The target is 5-oxoprolinase subunit PxpB, with the sequence: MNPTISPVGDSAISIEFGQVIDPKINQRIRQTVAGIESLHLEGIIEMVPTYCALLIQYDALRYTYAELCRILEPICTQPIQSDESELVTVVEIPTVYGGEFGPDLGFVASHNHLTEADVVSIHSGTDYLVYMMGFIPGFTYLGGMDPCIATPRLSSPRTHIPAGSVGIAGEQTGTYPSDSPGGWQIIGRTPLSMYDESREQAALLKAGDYVRYVPIDESVFHCIKKLGTSFKPVVHHVKAGDLRGGK

The starting binder is a nanobody, numbered sequentially along its chain rather than by an antibody scheme: QVQLQESGGGLVQAGDSLRLSCTTSGSIFGFLEMGWFRQAPGEEREFGASITPFGETDYADSVKGRFTISRDNAKNTVYLQMNSLKAEDTAVYYCAANKGPWAFTTESVDYWGQGTQVTVSS

Predicted complex (target, then binder):
Amino acid sequence: MNPTISPVGDSAISIEFGQVIDPKINQRIRQTVAGIESLHLEGIIEMVPTYCALLIQYDALRYTYAELCRILEPICTQPIQSDESELVTVVEIPTVYGGEFGPDLGFVASHNHLTEADVVSIHSGTDYLVYMMGFIPGFTYLGGMDPCIATPRLSSPRTHIPAGSVGIAGEQTGTYPSDSPGGWQIIGRTPLSMYDESREQAALLKAGDYVRYVPIDESVFHCIKKLGTSFKPVVHHVKAGDLRGGK
Amino acid sequence: QVQLQESGGGLVQAGDSLRLSCTTSGSIFGFLEMGWFRQAPGEEREFGASITPFGETDYADSVKGRFTISRDNAKNTVYLQMNSLKAEDTAVYYCAANKGPWAFTTESVDYWGQGTQVTVSS
Repeated sequence: MNPTISPVGDSAISIEFGQVIDPKINQRIRQTVAGIESLHLEGIIEMVPTYCALLIQYDALRYTYAELCRILEPICTQPIQSDESELVTVVEIPTVYGGEFGPDLGFVASHNHLTEADVVSIHSGTDYLVYMMGFIPGFTYLGGMDPCIATPRLSSPRTHIPAGSVGIAGEQTGTYPSDSPGGWQIIGRTPLSMYDESREQAALLKAGDYVRYVPIDESVFHCIKKLGTSFKPVVHHVKAGDLRGGK
Repeated sequence: QVQLQESGGGLVQAGDSLRLSCTTSGSIFGFLEMGWFRQAPGEEREFGASITPFGETDYADSVKGRFTISRDNAKNTVYLQMNSLKAEDTAVYYCAANKGPWAFTTESVDYWGQGTQVTVSS
């Protein structure tokens, strides 16, 4: 195991585990995060997993780079402990597919020589790993989308994408956390807020969670919107071996 | 704040190759979607290429197959490899970055570099 620790600016460390998207690398990153968290260190400000690295922001008044490397090296070099009986968190994301909620569902289907129903079945049939939080609150990078529904970005981006829009860009899928311009193929929309400061945990998702998109009809969408904070997202704790689409 | 610094521009002959680099200051490079735009004399700035933190790329039709965008997260650097250069590729090339998943347009880019001149003589 040869992760590389390097400085990033004056107060951050990058631990590089590889150069490719790999489930074993992701598992190493999750294990490393858990190991660091178990130490309960004061002065670790934020840990940000990427697909092949872990960025750690720290209080430079509390640690030097060298001191922190000495603490972190034994943790990030530990062998992978694979245990498919270990519980993981799956968060259901109710999603209306198609129509005004997913204006590009038809294009994604025709581009891939599939029906719209096929695209919905394939997209909602996988539990997607959150392997990196984005910089924008509530945005997450997901892994595991079936390449048979992969679709290039729009040739002419939209000036406005509603918050909660679910999309495909290349081999990626994800959910826009806020209203924004965008070029993703929009296949659906969730009534859930991906980031809400009124919640005890403001972000709906965190790195290491799994996302399960669950098709709903428009009447359920509006019902959930009406409930607002009274609606509690459905969360499962399942064995890693029981995840849908487990690739 | 994020600052972008391009390098590698210059004068080359048609048919040549050139590699541009853009180095990013700040600790958030690994979150940024990176891109390259170009602006020919008297024209509007146009999208050329983009790359996500994971290495997924997108290209304008005018450069697809000839230009390759890449990134090195350890060096906080994005590259544009330009092959088979034509006189029409003469432009100022701008590094661009976005904090979120929004499109690369002149109105939506969060951060711009100062630009580097590429001149392709025939």

All structures and binding effects described here come from prediction, and none from measurement.

The first step introduces S27Q in CDR1. If this mutation is engineered into the binder, the target is predicted to find it an essentially unchanged partner. The serine only grazes target L55, and the longer glutamine only grazes target V8. Neither polar side chain makes a substantial contact, which suggests that the position lies at the margin of the interface. The starting design remains the baseline, the best design so far.

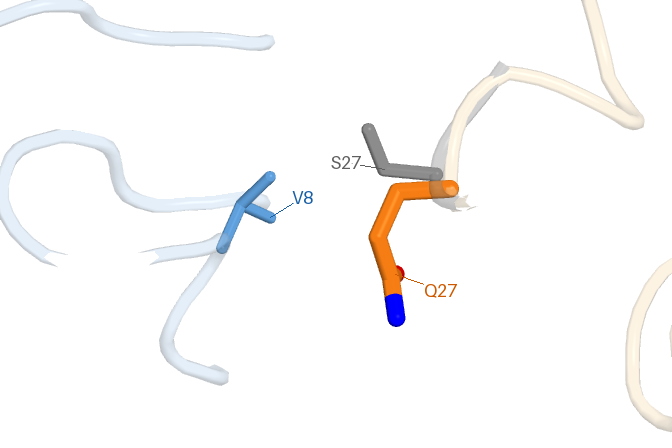
S27Q is shown near target V8, with the old binder laid onto the new pose, the old side chain in gray, the new one in orange and target residues in blue. Throughout, dashed lines are the polar contacts of just the one model drawn; some don't hold up in repeat predictions, and the text doesn't count them.

Step 2 makes T105D in CDR3. Following this mutation, the complex is predicted to be far less stable. The threonine lightly touches target P157, while the aspartate variant cannot be placed reliably on the target, so its contacts are unknown. A carboxylate is costly to strip of water, and a proline ring offers no hydrogen bond in return. That may be the difficulty, although so slight an original contact does not explain so large a loss. The baseline keeps T105.

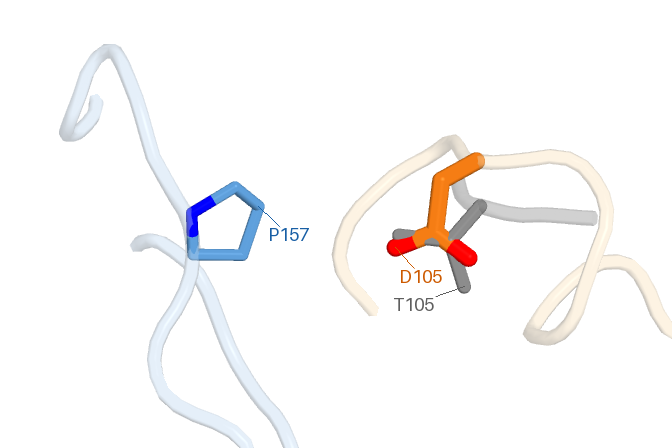
Binder mutation T105D is shown with target P157.

Step 3 combines F54G+D58H+K99E, and scoring the combination suggests poorer binding. In CDR2, F54 lies against target I21, Y51, Y131, M132, Y141 and Q172, whereas glycine merely brushes I21. Histidine at 58 loosens the aspartate's contact with target R153 and gives up its negative charge. In CDR3, E99 keeps the lysine's contacts with target F135 and I136, adds G134, and hydrogen bonds to the backbone of F135 and I136.

The pose also shifts, and despite some new contacts elsewhere, binder E33 loses its hydrogen bond to target Y141. Emptying the largely hydrophobic pocket around position 54 is a plausible cause of the decline, but the mutations are not tested separately. None is retained.

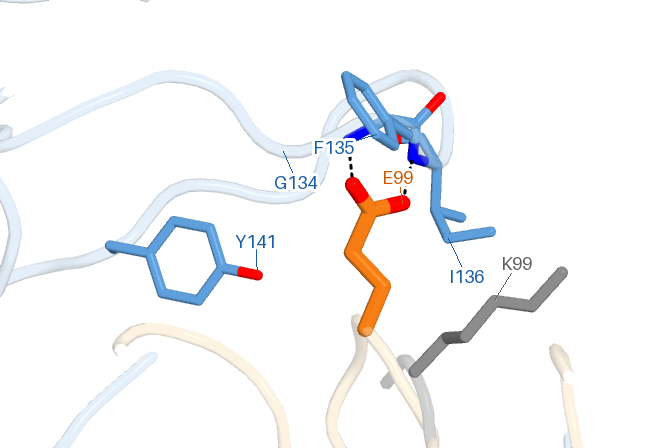
Binder mutation K99E is shown with target G134, F135, I136 and Y141.

Step 4 tests W102A in CDR3. With this mutation in the binder, the target is expected to find it a looser partner. The tryptophan spreads across target I136, S180 and P181, but alanine hardly reaches P181. Binder F31 also loses contact with target G134 and F135, and binder K99 with target I136, although binder T105 moves closer to target P157. The broad indole ring appears both to cover nonpolar surface and to help seat nearby residues. W102 stays in the baseline.

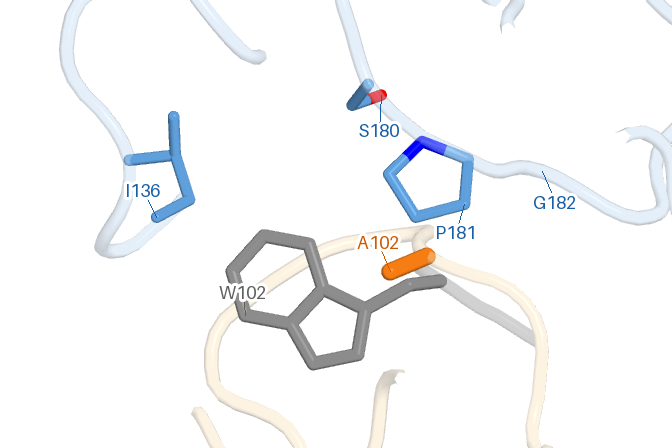
Binder mutation W102A is shown with target I136, S180, P181 and G182.

Step 5 changes the neighboring residue with P101Y, after which the modelled complex is far less stable. The proline nestles among target F139, Y176 and W184, and the tyrosine variant yields no dependable pose. Proline presents a compact nonpolar ring to these aromatic side chains and also restricts the backbone of its own loop. Tyrosine probably reproduces neither the fit nor the restraint. The baseline is unchanged.

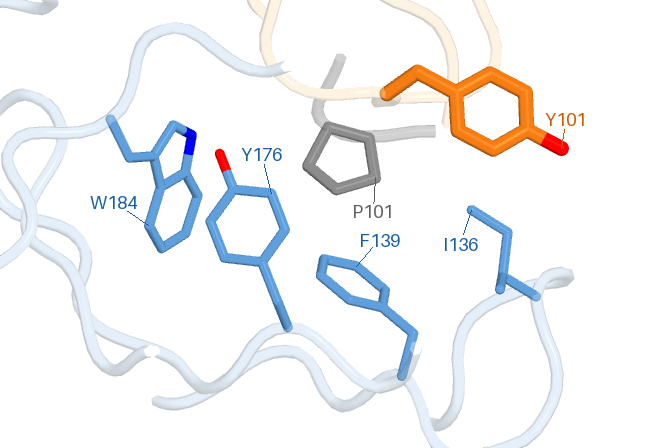
Binder mutation P101Y is shown with target I136, F139, Y176 and W184.

Step 6 makes F31K in CDR1, and the prediction suggests better binding. The phenylalanine contacts target V48, M132, G134 and F135, and the lysine keeps these contacts except for G134. Lysine's hydrocarbon stem can lie along a nonpolar surface while its charged tip stays in water, which may be why it is accepted here. No new interaction appears, however, so the contacts do not explain the gain. The F31K variant becomes the baseline.

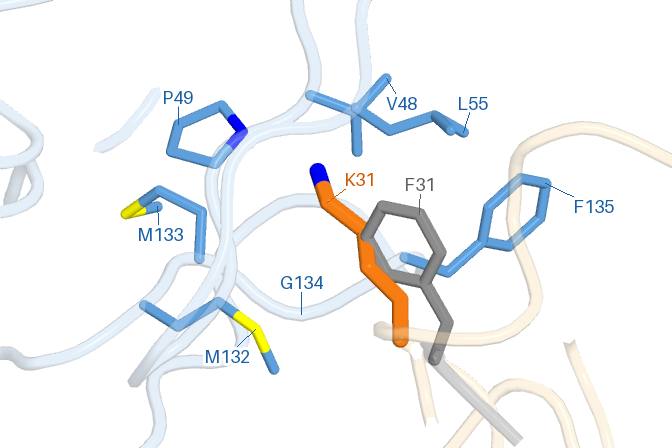
Binder mutation F31K is shown with target V48, P49, L55, M132, M133, G134 and F135.

Step 7 adds G30Y. If this mutation is built into the baseline, the target is predicted to find it much the same partner. Glycine only skims target T50 and M132, while the tyrosine ring rests against both and extends to V48 and L55. Binder P53 gains contact with target Y51, but binder K31 loses target M132. The tyrosine may partly take over surface that its neighbor already covers, so added contact need not mean added affinity. It is not adopted at this step.

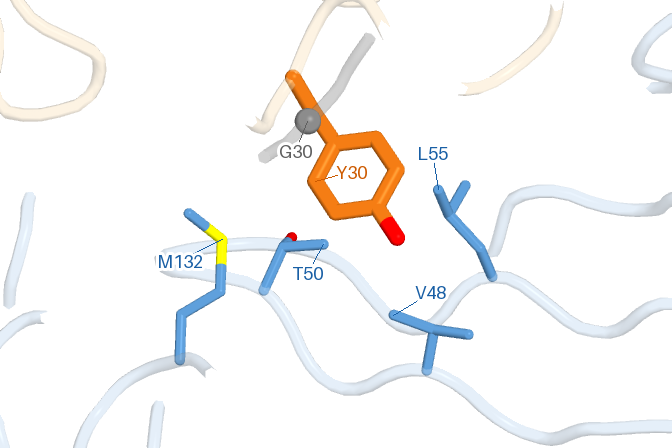
Binder mutation G30Y is shown with target V48, T50, L55 and M132.

Step 8 combines E56Y+K99Q+P101L. Following these mutations, the computed complex is far less stable. In the baseline, E56 hydrogen bonds to the backbone of target E171, despite the like charges nearby. Binder K99 leans on target F135 and I136, and binder P101 occupies its aromatic pocket. The variant's pose is too uncertain to show what replaces these interactions. Step 5 makes the loss of proline a suspect, but the other mutations may contribute. All are discarded.

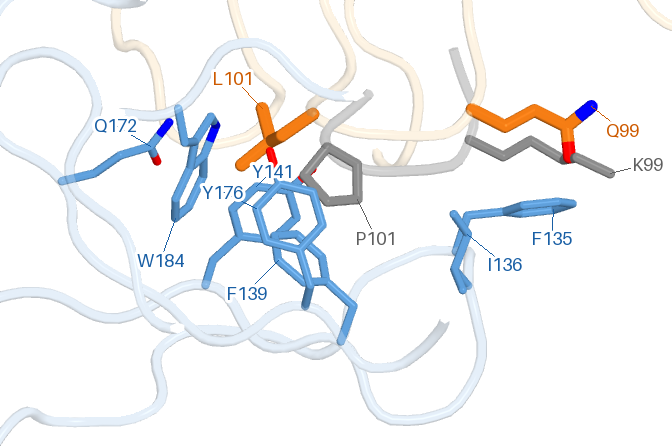
Binder mutations P101L and K99Q are shown with target F135, I136, F139, Y141, Q172, Y176 and W184.

Step 9 tests P101E alone, and modelling suggests much poorer binding. The glutamate gives up the proline's contacts with target F139, Y176 and W184 and lies against Y141 instead. Binder E33 loses its hydrogen bond to target Y141, and binder E56 its bond to the target E171 backbone. New contacts from binder K31, L32 and W102 evidently do not compensate. Like tyrosine, glutamate seems unable to supply the compact, rigid shape that suits this pocket. The baseline keeps its proline.

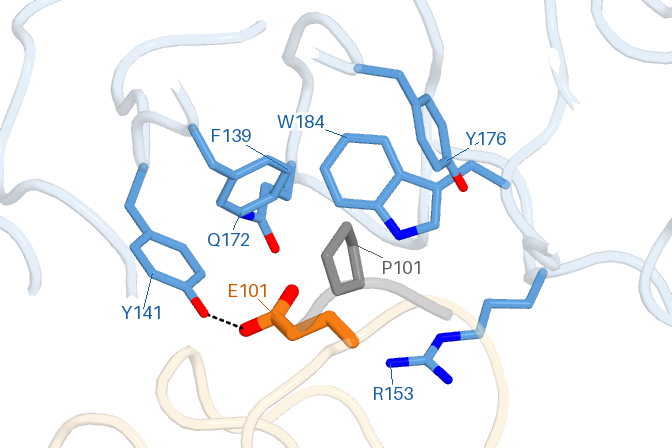
Binder mutation P101E is shown with target F139, Y141, R153, Q172, Y176 and W184.

Step 10 combines G30Y+F54L+D58E. With these engineered into the binder, the target is predicted to find it a tighter partner. Y30 again covers target V48, T50, L55 and M132. Leucine at 54 keeps the phenylalanine's contacts with target I21, Y131 and Y141 and exchanges L142 for Y51 and M132, so the pocket stays filled. D58 scarcely reaches target R153 in the baseline, whereas glutamate, longer by a methylene group, forms a salt bridge with it. Binder K31, K99 and A103 lose some contact.

Since G30Y alone makes little difference, the gain plausibly involves the leucine, the salt bridge or their combination with the tyrosine, but no single mutation can be credited. All three enter the baseline.

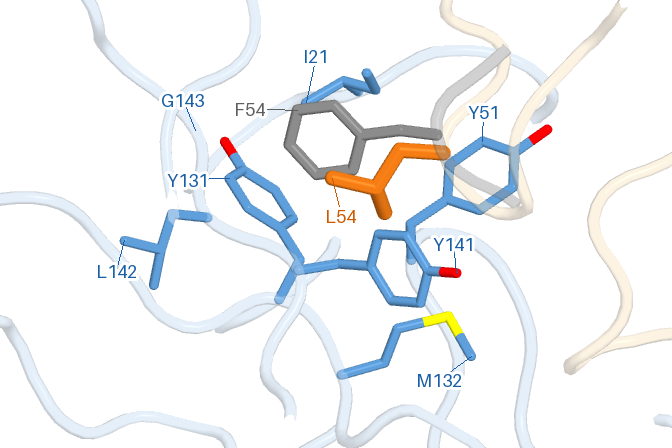
Binder mutation F54L is shown with target I21, Y51, Y131, M132, Y141, L142 and G143.

Step 11 makes S108L in CDR3, following which the complex is predicted to be more stable. The serine has no lasting contact with the target, while leucine reaches target P181. Binder W102 relinquishes that same proline, and binder E33 loses a salt bridge to target R153. The net gain suggests that a branched nonpolar side chain is a good partner for the proline ring, extending the hydrophobic face of CDR3. S108L joins the baseline.

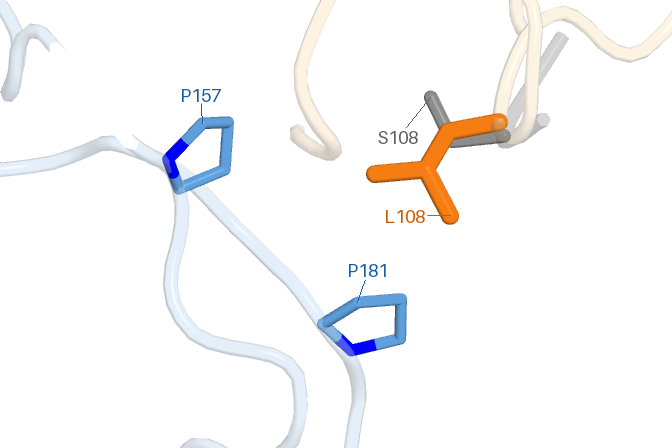
Binder mutation S108L is shown with target P157 and P181.

Step 12 combines K31L+L54Y+T105Y, and scoring them suggests essentially unchanged binding. Leucine at 31 touches target G134 and F135, just as the lysine now does. Tyrosine at 54 keeps target I21, Y51 and Y141 and hydrogen bonds to Q172, but loses Y131 and M132. Tyrosine at 105 reaches beyond target P157 to R153, L154, S156 and G183, hydrogen bonding to the backbone of L154 and G183.

Further hydrogen bonds form along the CDR3 backbone, while binder Y30 loses target T50 and binder A103 loses target P157. Hydrogen bonds at an interface replace bonds to water, so their net value may be small, or the mutations may offset one another. The baseline stands.

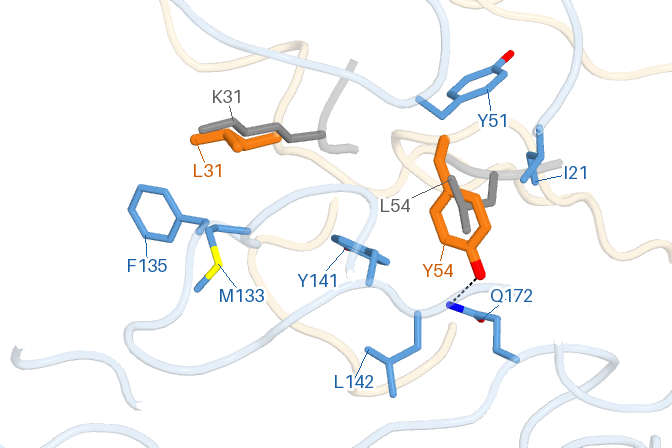
Binder mutations L54Y and K31L are shown with target I21, Y51, M133, F135, Y141, L142 and Q172.

Step 13 introduces P101E into the present baseline. The target is expected to find this variant a far looser partner. Glutamate preserves the contact with target F139 and a backbone hydrogen bond to target Y176, but loses the proline's close fit against Y176 and W184. Binder E33 regains its salt bridge to target R153 and again loses its hydrogen bond to Y141. A similar result in two backgrounds supports a need for proline itself, and P101 stays.

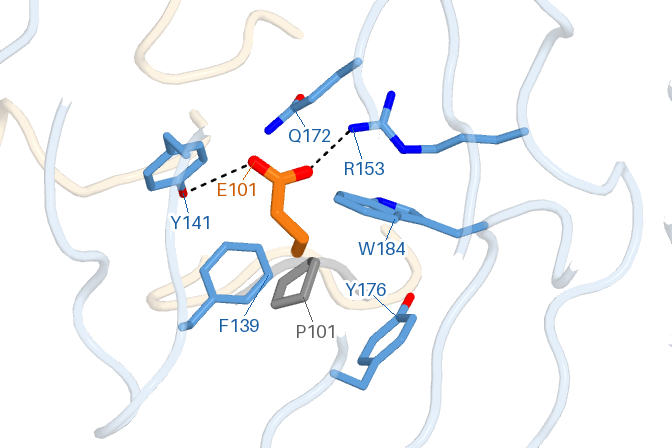
Binder mutation P101E is shown in this background with target F139, Y141, R153, Q172, Y176 and W184.

Step 14 combines E56D+W102G+T106V, after which the predicted complex is less stable. The shorter aspartate at 56 loses the hydrogen bond to the target E171 backbone and only brushes E171 and Q172. Glycine at 102 abandons target I136 and S180 for faint contacts with R153, G182 and G183. Neither threonine nor valine at 106 engages the target consistently. The decline agrees with the effect of removing tryptophan in step 4, though the other mutations may share in it. None is kept.

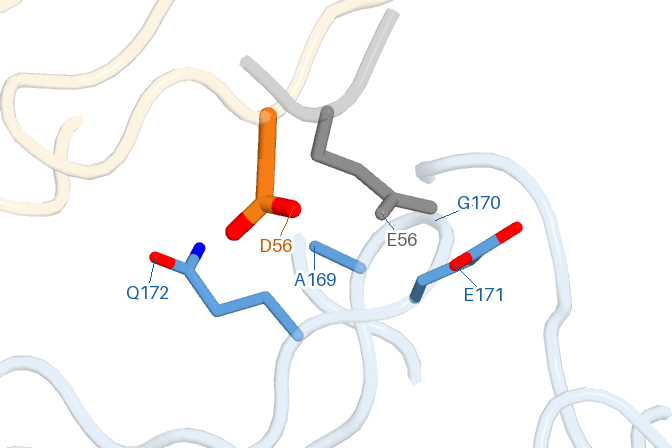
Binder mutation E56D is shown with target A169, G170, E171 and Q172.

The best design is the baseline from step 11, which carries G30Y+F31K+F54L+D58E+S108L. It is predicted to bind far better than the starting nanobody, with a confidently modelled interface. Its sequence is: QVQLQESGGGLVQAGDSLRLSCTTSGSIFYKLEMGWFRQAPGEEREFGASITPLGETEYADSVKGRFTISRDNAKNTVYLQMNSLKAEDTAVYYCAANKGPWAFTTELVDYWGQGTQVTVSS

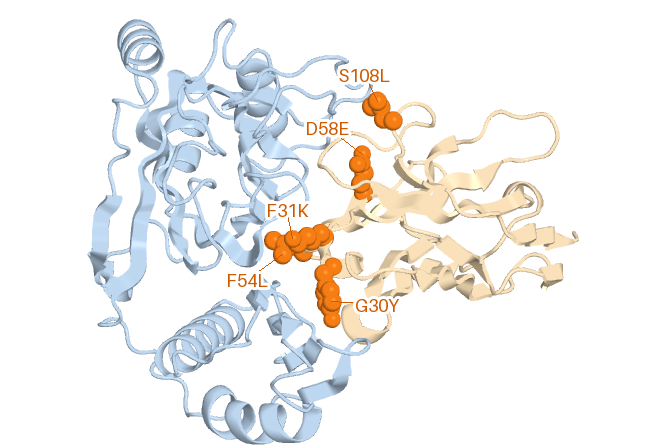
The whole final complex is shown with the target in pale blue, the binder in pale orange and the side chains that differ from the start as orange spheres.

The predictions favor a binder that covers this target's nonpolar surfaces with well-fitted side chains. The clearest preferences are in CDR3: proline at 101 among target F139, Y176 and W184, a large ring such as tryptophan at 102 over target I136 and S180, and leucine at 108 against target P181. Position 54 appears to need a substantial hydrophobic side chain for the pocket formed by target I21, Y51, Y131, M132 and Y141, with leucine in the best design. Beside target F135, lysine at 31 is favored over phenylalanine, while tyrosine at 30 is accommodated with no clear benefit of its own.

Around this core, the favored design uses glutamates at 33, 56 and 58 to reach target Y141, the E171 backbone and R153, respectively, though their separate contributions are untested. The predictions argue against replacing P101, shrinking W102 or placing aspartate at 105 and, less firmly, against glycine at 54 or a shorter side chain at 56.